User: Here is the target, a Uma2 family endonuclease from Pyxidicoccus: MSSELTSAFQAFPGRRWTAEEYDALVRSGILAEDERVELLEGALVPMTPPGPAHTNLIARLTMALAVASQGKALVSPQSPLSCGDSRPQPDLAVLPLSEDREDRLPRKALLVVEVADSSLARDRLKSAIYARAGIPEYWLVDVAARTVEVHTEPTARRDARYRTVHLLGVEDTLTTPALPKLKLPLGTLFGRGRH

And here is the starting design, a 90-residue minibinder: MRRSKWYAVVADEDGNEILGAELDSRTRRARVRLPGQPIQEYRYSIEGDTVTFTNIDTGEVYEVEADPANQSDVILLYLFVKAVLRAARQ

A model of the two together, with the target as the first chain:
Amino acid sequence: MSSELTSAFQAFPGRRWTAEEYDALVRSGILAEDERVELLEGALVPMTPPGPAHTNLIARLTMALAVASQGKALVSPQSPLSCGDSRPQPDLAVLPLSEDREDRLPRKALLVVEVADSSLARDRLKSAIYARAGIPEYWLVDVAARTVEVHTEPTARRDARYRTVHLLGVEDTLTTPALPKLKLPLGTLFGRGRH
Amino acid sequence: MRRSKWYAVVADEDGNEILGAELDSRTRRARVRLPGQPIQEYRYSIEGDTVTFTNIDTGEVYEVEADPANQSDVILLYLFVKAVLRAARQ
């Protein structure tokens, strides 16, 4: 799926960044001195530094996912995934152990988690990227709303998306087939943090 | 013959494009378009570990450091983009 980000391309009719070009930039070491930058469908997207609430939620989620994995999956925080022509950096990913490698970025994930204050355009773009990559489950955690959108049943059609979206709130318990031992009451997840 | 022209697009987290850029290493030119502004063109030169981009119309200068082992066209384009973005935020 191609992305029509803006009309700025009219002056520079050319190709967007390829994943290989981005990977070469990463290998150069130059990005290690910068803020995080994702490659999303050919565009470089600088990431805004997270605030304390975002960071604390990621920490609590990391603990819950790691404990539930029982060493049978790798919990990867804030690290790039190889999703076709994109290199997103989700807040968390649960990876099969076969993706614990030193020679390439992970290409598969059992679950991807984004913690956000919500951006409709970004959420739609990254959701499509993960769905097209065949990632079976995607969580969008909304810090302000204290909700989790659980996206499942990815389709690899022209408009890649998740066919099923369930919205969970503080009264619900979060589970996933990716980690059968996980039972995470959302009241506990959100309730430990202060507003 | 080696590829000499490279392009970059930078978008914000909402998917809005905030910068389009081109670098041509054969001519040592770089061009940038910010939303609502005309295309700006720079000439660049490399001296040791210093790369200097000079706007051909205004004389505006960006100096960036690049290890001689890290001066591929793609890296130079990224450094140019970063310098422009930093300046635009002021």

Where do they meet?

Reply: The binder's first strand pairs with the target's backbone at Leu44, and its sheet lies against target Phe9 and Phe12. The binder's helix covers target Trp17, Leu25, Ile30 and Leu31, while its loops form salt bridges with target Glu21 and Arg122. Structures and binding outcomes alike are in silico predictions from a model of the interface, not measurements.

User: What does A21N do in the binder's second strand?

Reply: A21N is predicted to impair binding, so the starting design remains the parent. Binder Ala21 only grazes target Phe12, and with the larger, polar asparagine the complex cannot be modelled reliably. That faint original contact does little to explain the loss.

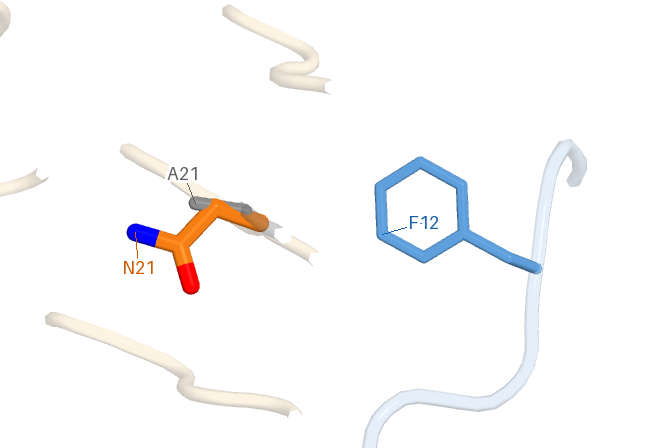
A21N beside target Phe12, with the old side chain in gray, the new one in orange and the target in blue. These views use one predicted model apiece and draw its polar contacts as dashes; the description keeps to bonds found in a majority of the models.

User: What about R33A, in the third strand?

Reply: R33A makes a far better predicted binder, which becomes the parent. Binder Arg33 rests against target Ala11 and Phe12, whereas alanine meets target Phe9. Elsewhere, binder Glu17 gains a salt bridge to target Arg16, and binder Tyr78 a hydrogen bond to target Glu35. Removing a long, charged side chain probably lets the sheet settle against this aromatic patch.

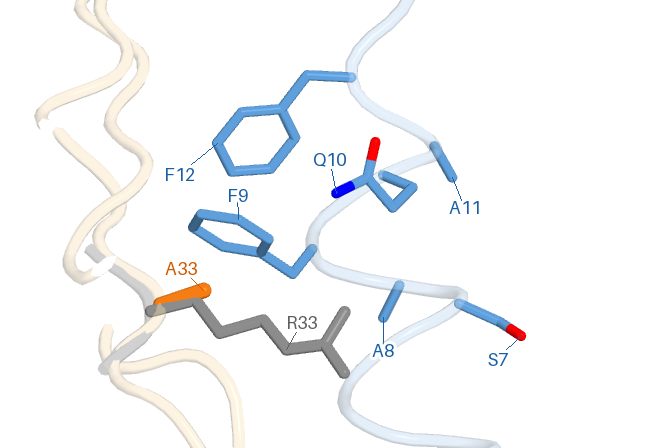
R33A with the target stretch from Ser7 to Phe12.

User: How does K82V fare in the helix?

Reply: Predicted binding is much weaker with K82V, and the parent stays. Binder Lys82 forms a salt bridge with target Glu35, while valine makes no lasting target contact. Binder Tyr78 also loses its hydrogen bond to that glutamate. Binder Arg86 picks up a salt bridge to it, but apparently cannot compensate.

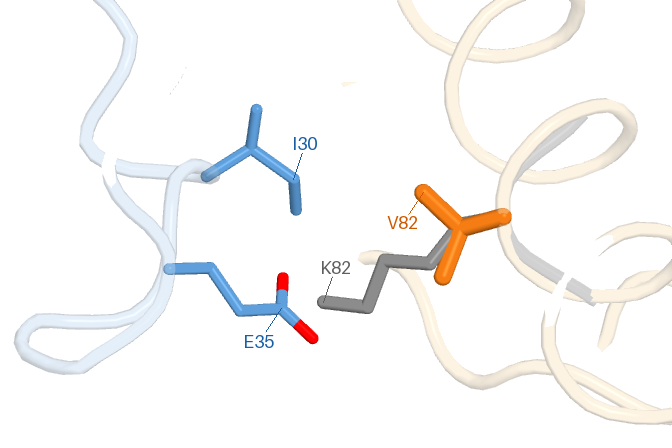
K82V near target Ile30 and Glu35.

User: And G20I, in the second strand?

Reply: G20I leaves predicted binding about the same and is not kept. Binder Gly20 hardly reaches target Phe9 and Phe12; isoleucine lies against both, and against target Arg15. However, the salt bridge from binder Glu17 to target Arg16 disappears, which may offset the added packing.

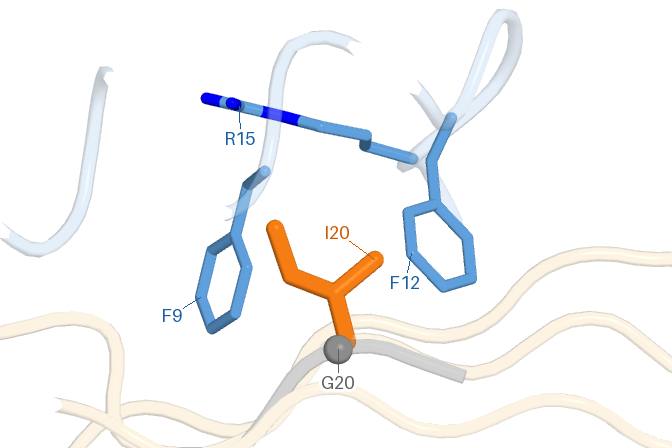
G20I with target Phe9, Phe12 and Arg15.

User: What happens with E22R, I75Y and Y78F together?

Reply: The calculation strongly disfavors E22R, I75Y and Y78F, so the parent stands. In the parent, binder Glu22 touches target Phe12, binder Ile75 sits against target Ser28 and Ile30, and binder Tyr78 lies among target leucines while hydrogen bonding to target Glu35. The new design has no dependable bound arrangement. Phenylalanine lacks the hydroxyl for that bond, but this design cannot separate its effect from the charge reversal or the added bulk.

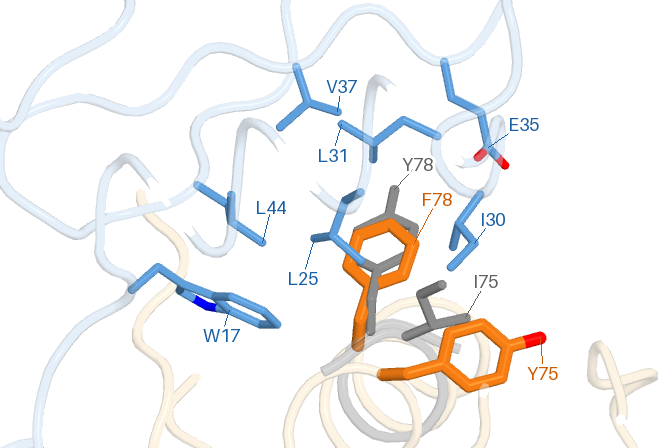
Y78F and I75Y with target residues including Trp17, Leu25, Ile30 and Glu35.

User: What comes of A8G, in the first strand?

Reply: A8G is predicted to improve binding and joins R33A in the parent. Binder Ala8 presses against target Trp17, which glycine merely brushes. Neighbouring binder Val9 now makes a backbone hydrogen bond to that tryptophan and touches target Ala43, although binder Tyr78 loses its bond to target Glu35. Dropping the methyl group plausibly lets the strand's backbone come closer.

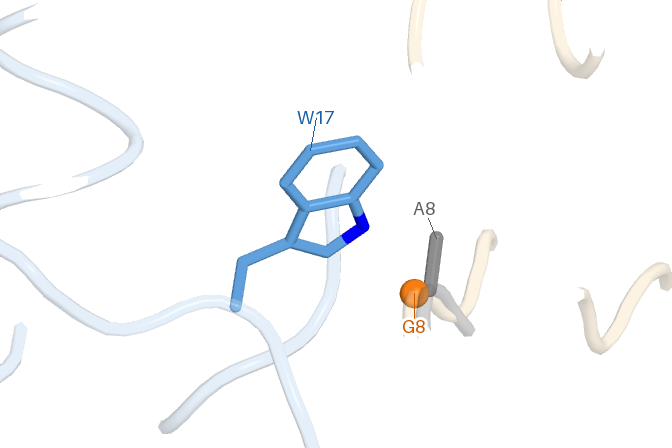
A8G next to target Trp17.

User: What does E22R do alone?

Reply: E22R gives a far poorer predicted binder and is dropped. Binder Glu22, in the second strand, leans on target Phe12, and arginine nearly loses that contact. Binder Tyr78 also comes away from target Trp17. The charge reversal may suit the surroundings poorly, and it could have contributed to the triple substitution's result, though the parent differs.

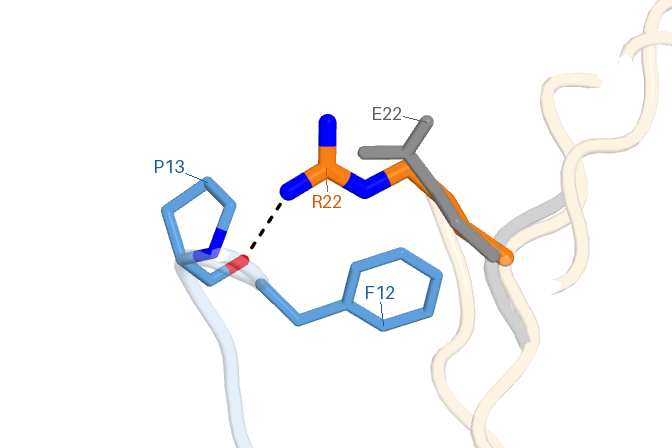
E22R beside target Phe12 and Pro13.

User: How about A11P, in the first strand?

Reply: A11P is predicted to impair binding severely, leaving the parent in place. Binder Ala11 shares a backbone hydrogen bond with target Leu44, and the proline design cannot be placed with confidence. Proline has no amide hydrogen and fits strands badly, so it probably disrupts the pairing between the two proteins.

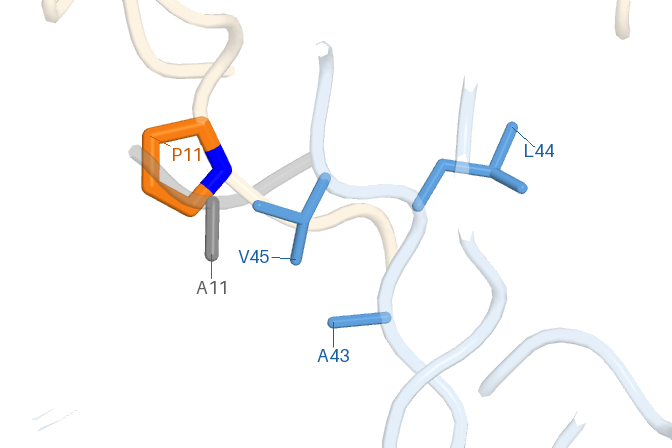
A11P laid onto the parent's pose, with target Ala43, Leu44 and Val45.

User: And E13Q, in the loop after that strand?

Reply: Predicted binding is essentially unchanged by E13Q, so the parent keeps glutamate. Binder Glu13 hydrogen bonds to target Thr48 and forms a salt bridge with target Arg122. Glutamine retains the first bond and trades the salt bridge for packing on that arginine and backbone hydrogen bonds with it and target Ser119. Neutral polar contacts seem able to stand in for the charge.

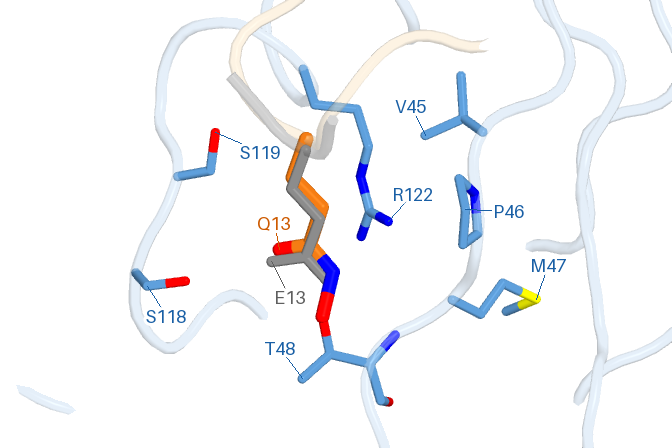
E13Q with target residues including Thr48, Ser119 and Arg122.

User: What does the combination of A11W, G20A and I75S do?

Reply: Together, A11W, G20A and I75S are favored by the calculation, and all three enter the parent. Binder Trp11 keeps the backbone bond to target Leu44 and adds packing against target Ala43, Val45 and Leu125. Binder Ala20 rests on target Phe9 and Phe12, which glycine only skims, and binder position 75 shifts its contact from target Ser28 to Ile30. Binder Tyr78 also regains its bond to target Glu35. A large ring covering nonpolar surface is a plausible contributor, but no substitution can be credited separately.

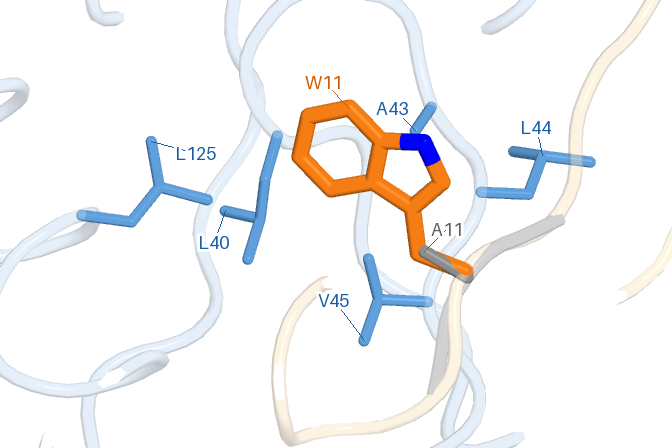
A11W with target Leu40, Ala43, Leu44, Val45 and Leu125.

User: What about Y7W, E13V and A20I?

Reply: With Y7W, E13V and A20I, predicted binding is weaker, and none is kept. Binder Tyr7 runs along target Phe12 through Arg15, and tryptophan loses the arginine contact. Binder Ile20 touches that arginine but gives up target Phe9. Binder Val13 loses glutamate's bonds to target Thr48, Ser119 and Arg122. Leaving that polar patch without a partner may be costly, though the three effects are entangled.

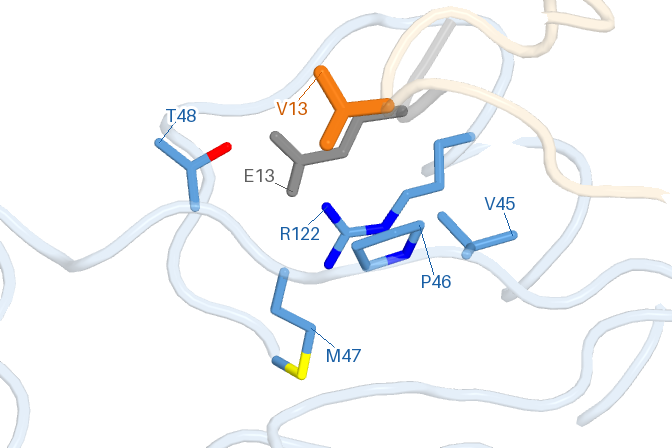
E13V near target Val45, Pro46, Met47, Thr48 and Arg122.

User: And Y7V, E17F and V74I?

Reply: The design with Y7V, E17F and V74I is a much poorer predicted binder, so the parent holds. Of tyrosine's contacts, binder Val7 retains only target Phe12. Binder Phe17 adds target Leu5 but forfeits glutamate's salt bridge, which in this parent goes to target Arg15. At binder position 74, isoleucine exchanges target Leu25 for Trp17. The new nonpolar contacts may not repay what is lost along the target loop, but the cause is not isolated.

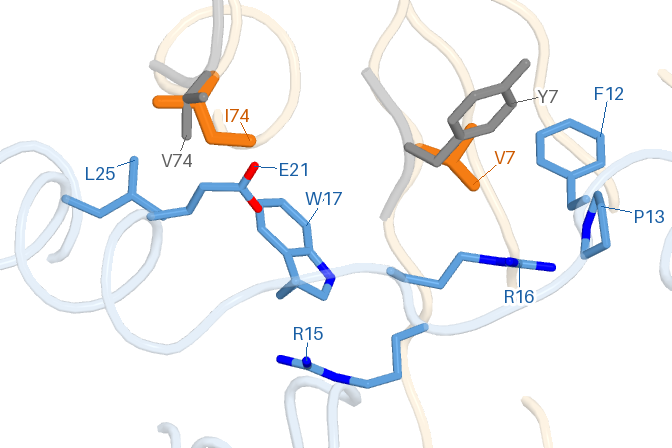
Y7V and V74I with target residues including Phe12, Arg15, Trp17 and Leu25.

User: What does K82P do?

Reply: K82P is heavily disfavored by the calculation and is discarded. It removes the charge that pairs binder Lys82 with target Glu35, and no trustworthy complex emerges. Proline may also distort the helix, but valine fares badly here too, suggesting the missing salt bridge as a shared cause.

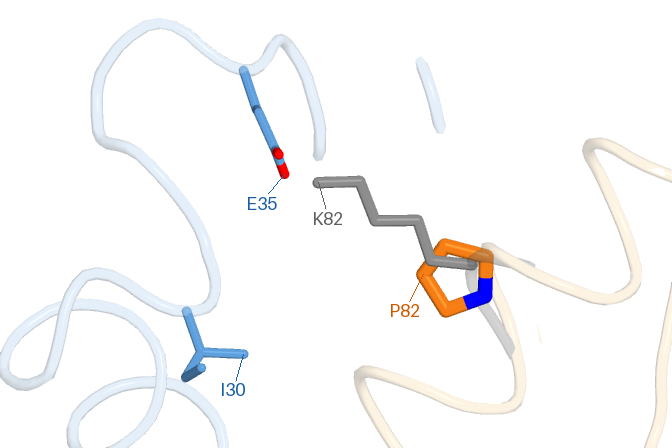
K82P laid onto the parent's pose, near target Ile30 and Glu35.

User: How does A20R fare?

Reply: A20R makes no appreciable difference to predicted binding, and alanine stays. Binder Arg20 keeps alanine's contacts with target Phe9 and Phe12, reaches target Gly14, and hydrogen bonds to the target backbone at Phe9, Gln10 and Phe12. The cost of ordering a flexible, charged side chain and stripping away its water may cancel those gains.

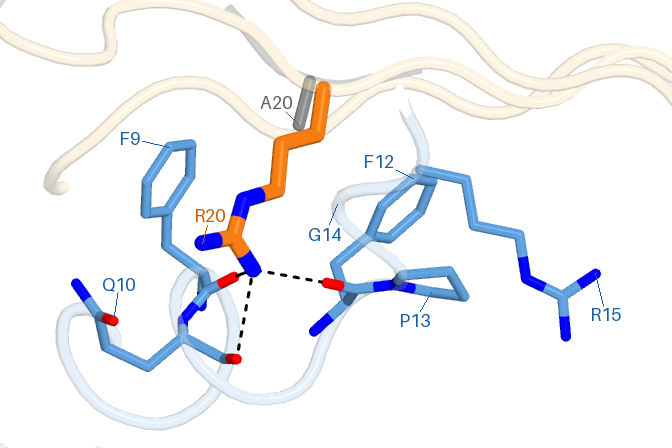
A20R with target residues including Phe9, Gln10, Phe12 and Gly14.

User: What about Y78I, in the helix?

Reply: Y78I is predicted to impair binding greatly, so the parent is retained. Binder Tyr78 nestles among target Trp17, Leu25, Ile30, Leu31 and Leu44, and hydrogen bonds to target Glu35. With isoleucine, the binder's placement is uncertain. The shorter, branched side chain probably cannot fill the same space, and it has no hydroxyl to offer.

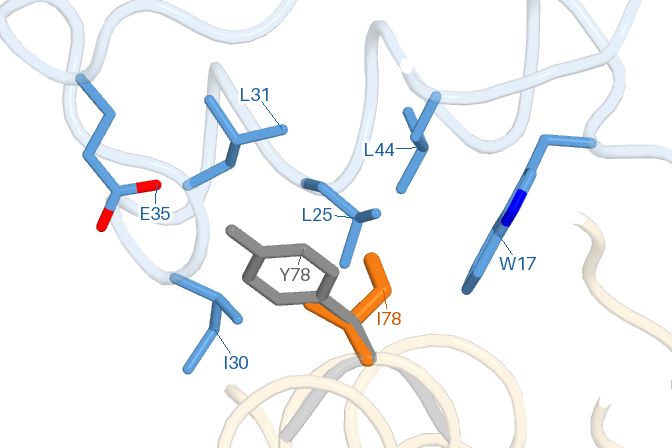
Y78I laid onto the parent's pose, with target Trp17, Leu25, Ile30, Leu31, Glu35 and Leu44.

User: And L19K, in the second strand?

Reply: Predicted binding is far weaker with L19K, which is not adopted. Binder Leu19 has only a glancing contact with target Phe9, yet the lysine design yields no reliable complex. The contacts do not explain this; perhaps the leucine supports the binder's own fold.

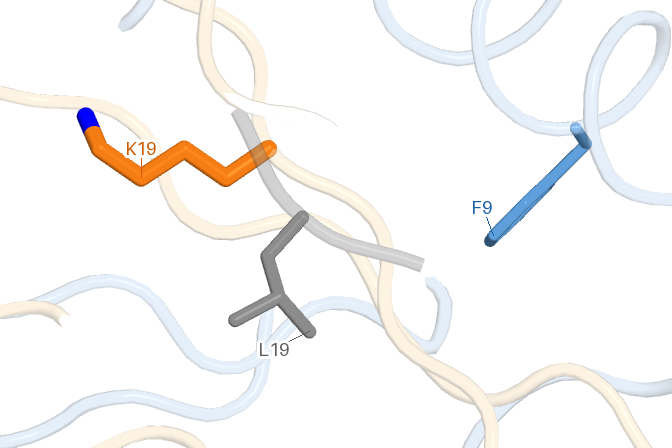
L19K beside target Phe9.

User: Which design comes out best overall?

Reply: The design carrying A8G, A11W, G20A, R33A and I75S is a far better predicted binder than the start, and its interface is modelled with confidence. Its sequence is: MRRSKWYGVVWDEDGNEILAAELDSRTRRARVALPGQPIQEYRYSIEGDTVTFTNIDTGEVYEVEADPANQSDVSLLYLFVKAVLRAARQ

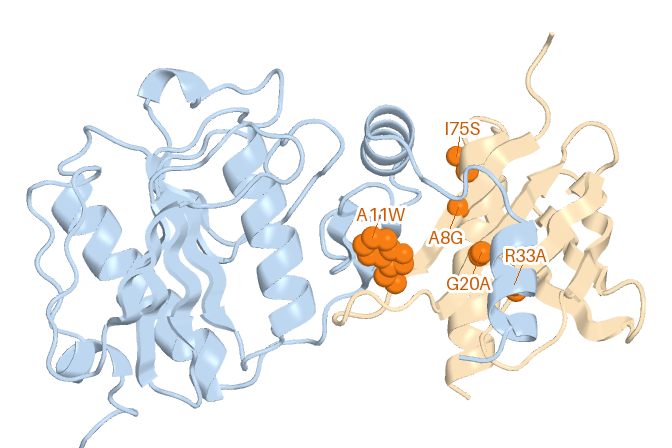
The whole final complex, with the target in pale blue, the binder in pale orange and the side chains that differ from the start as orange spheres.

User: What does this target want from a binder?

Reply: The predictions favor a first strand whose backbone pairs with target Leu44 through binder positions 9 and 11. On the helix, they favor binder Tyr78 in the hydrophobic patch around target Trp17 and Leu25, with both its hydroxyl and binder Lys82 engaging target Glu35.

Small side chains are favored at binder position 8, facing target Trp17, and binder position 33, facing target Phe9 and Phe12. Tryptophan at binder position 11 and tyrosine at 7 look useful, though the evidence comes only from combined substitutions. Binder position 13 accepts glutamate or glutamine opposite target Thr48 and Arg122. Binder position 20 tolerates varied side chains, but the extra contacts of isoleucine or arginine bring no predicted gain.

In the binder, the predictions argue against proline in the pairing strand, removing the charge of Lys82, swapping Tyr78 for isoleucine, and placing lysine at 19, asparagine at 21 or arginine at 22.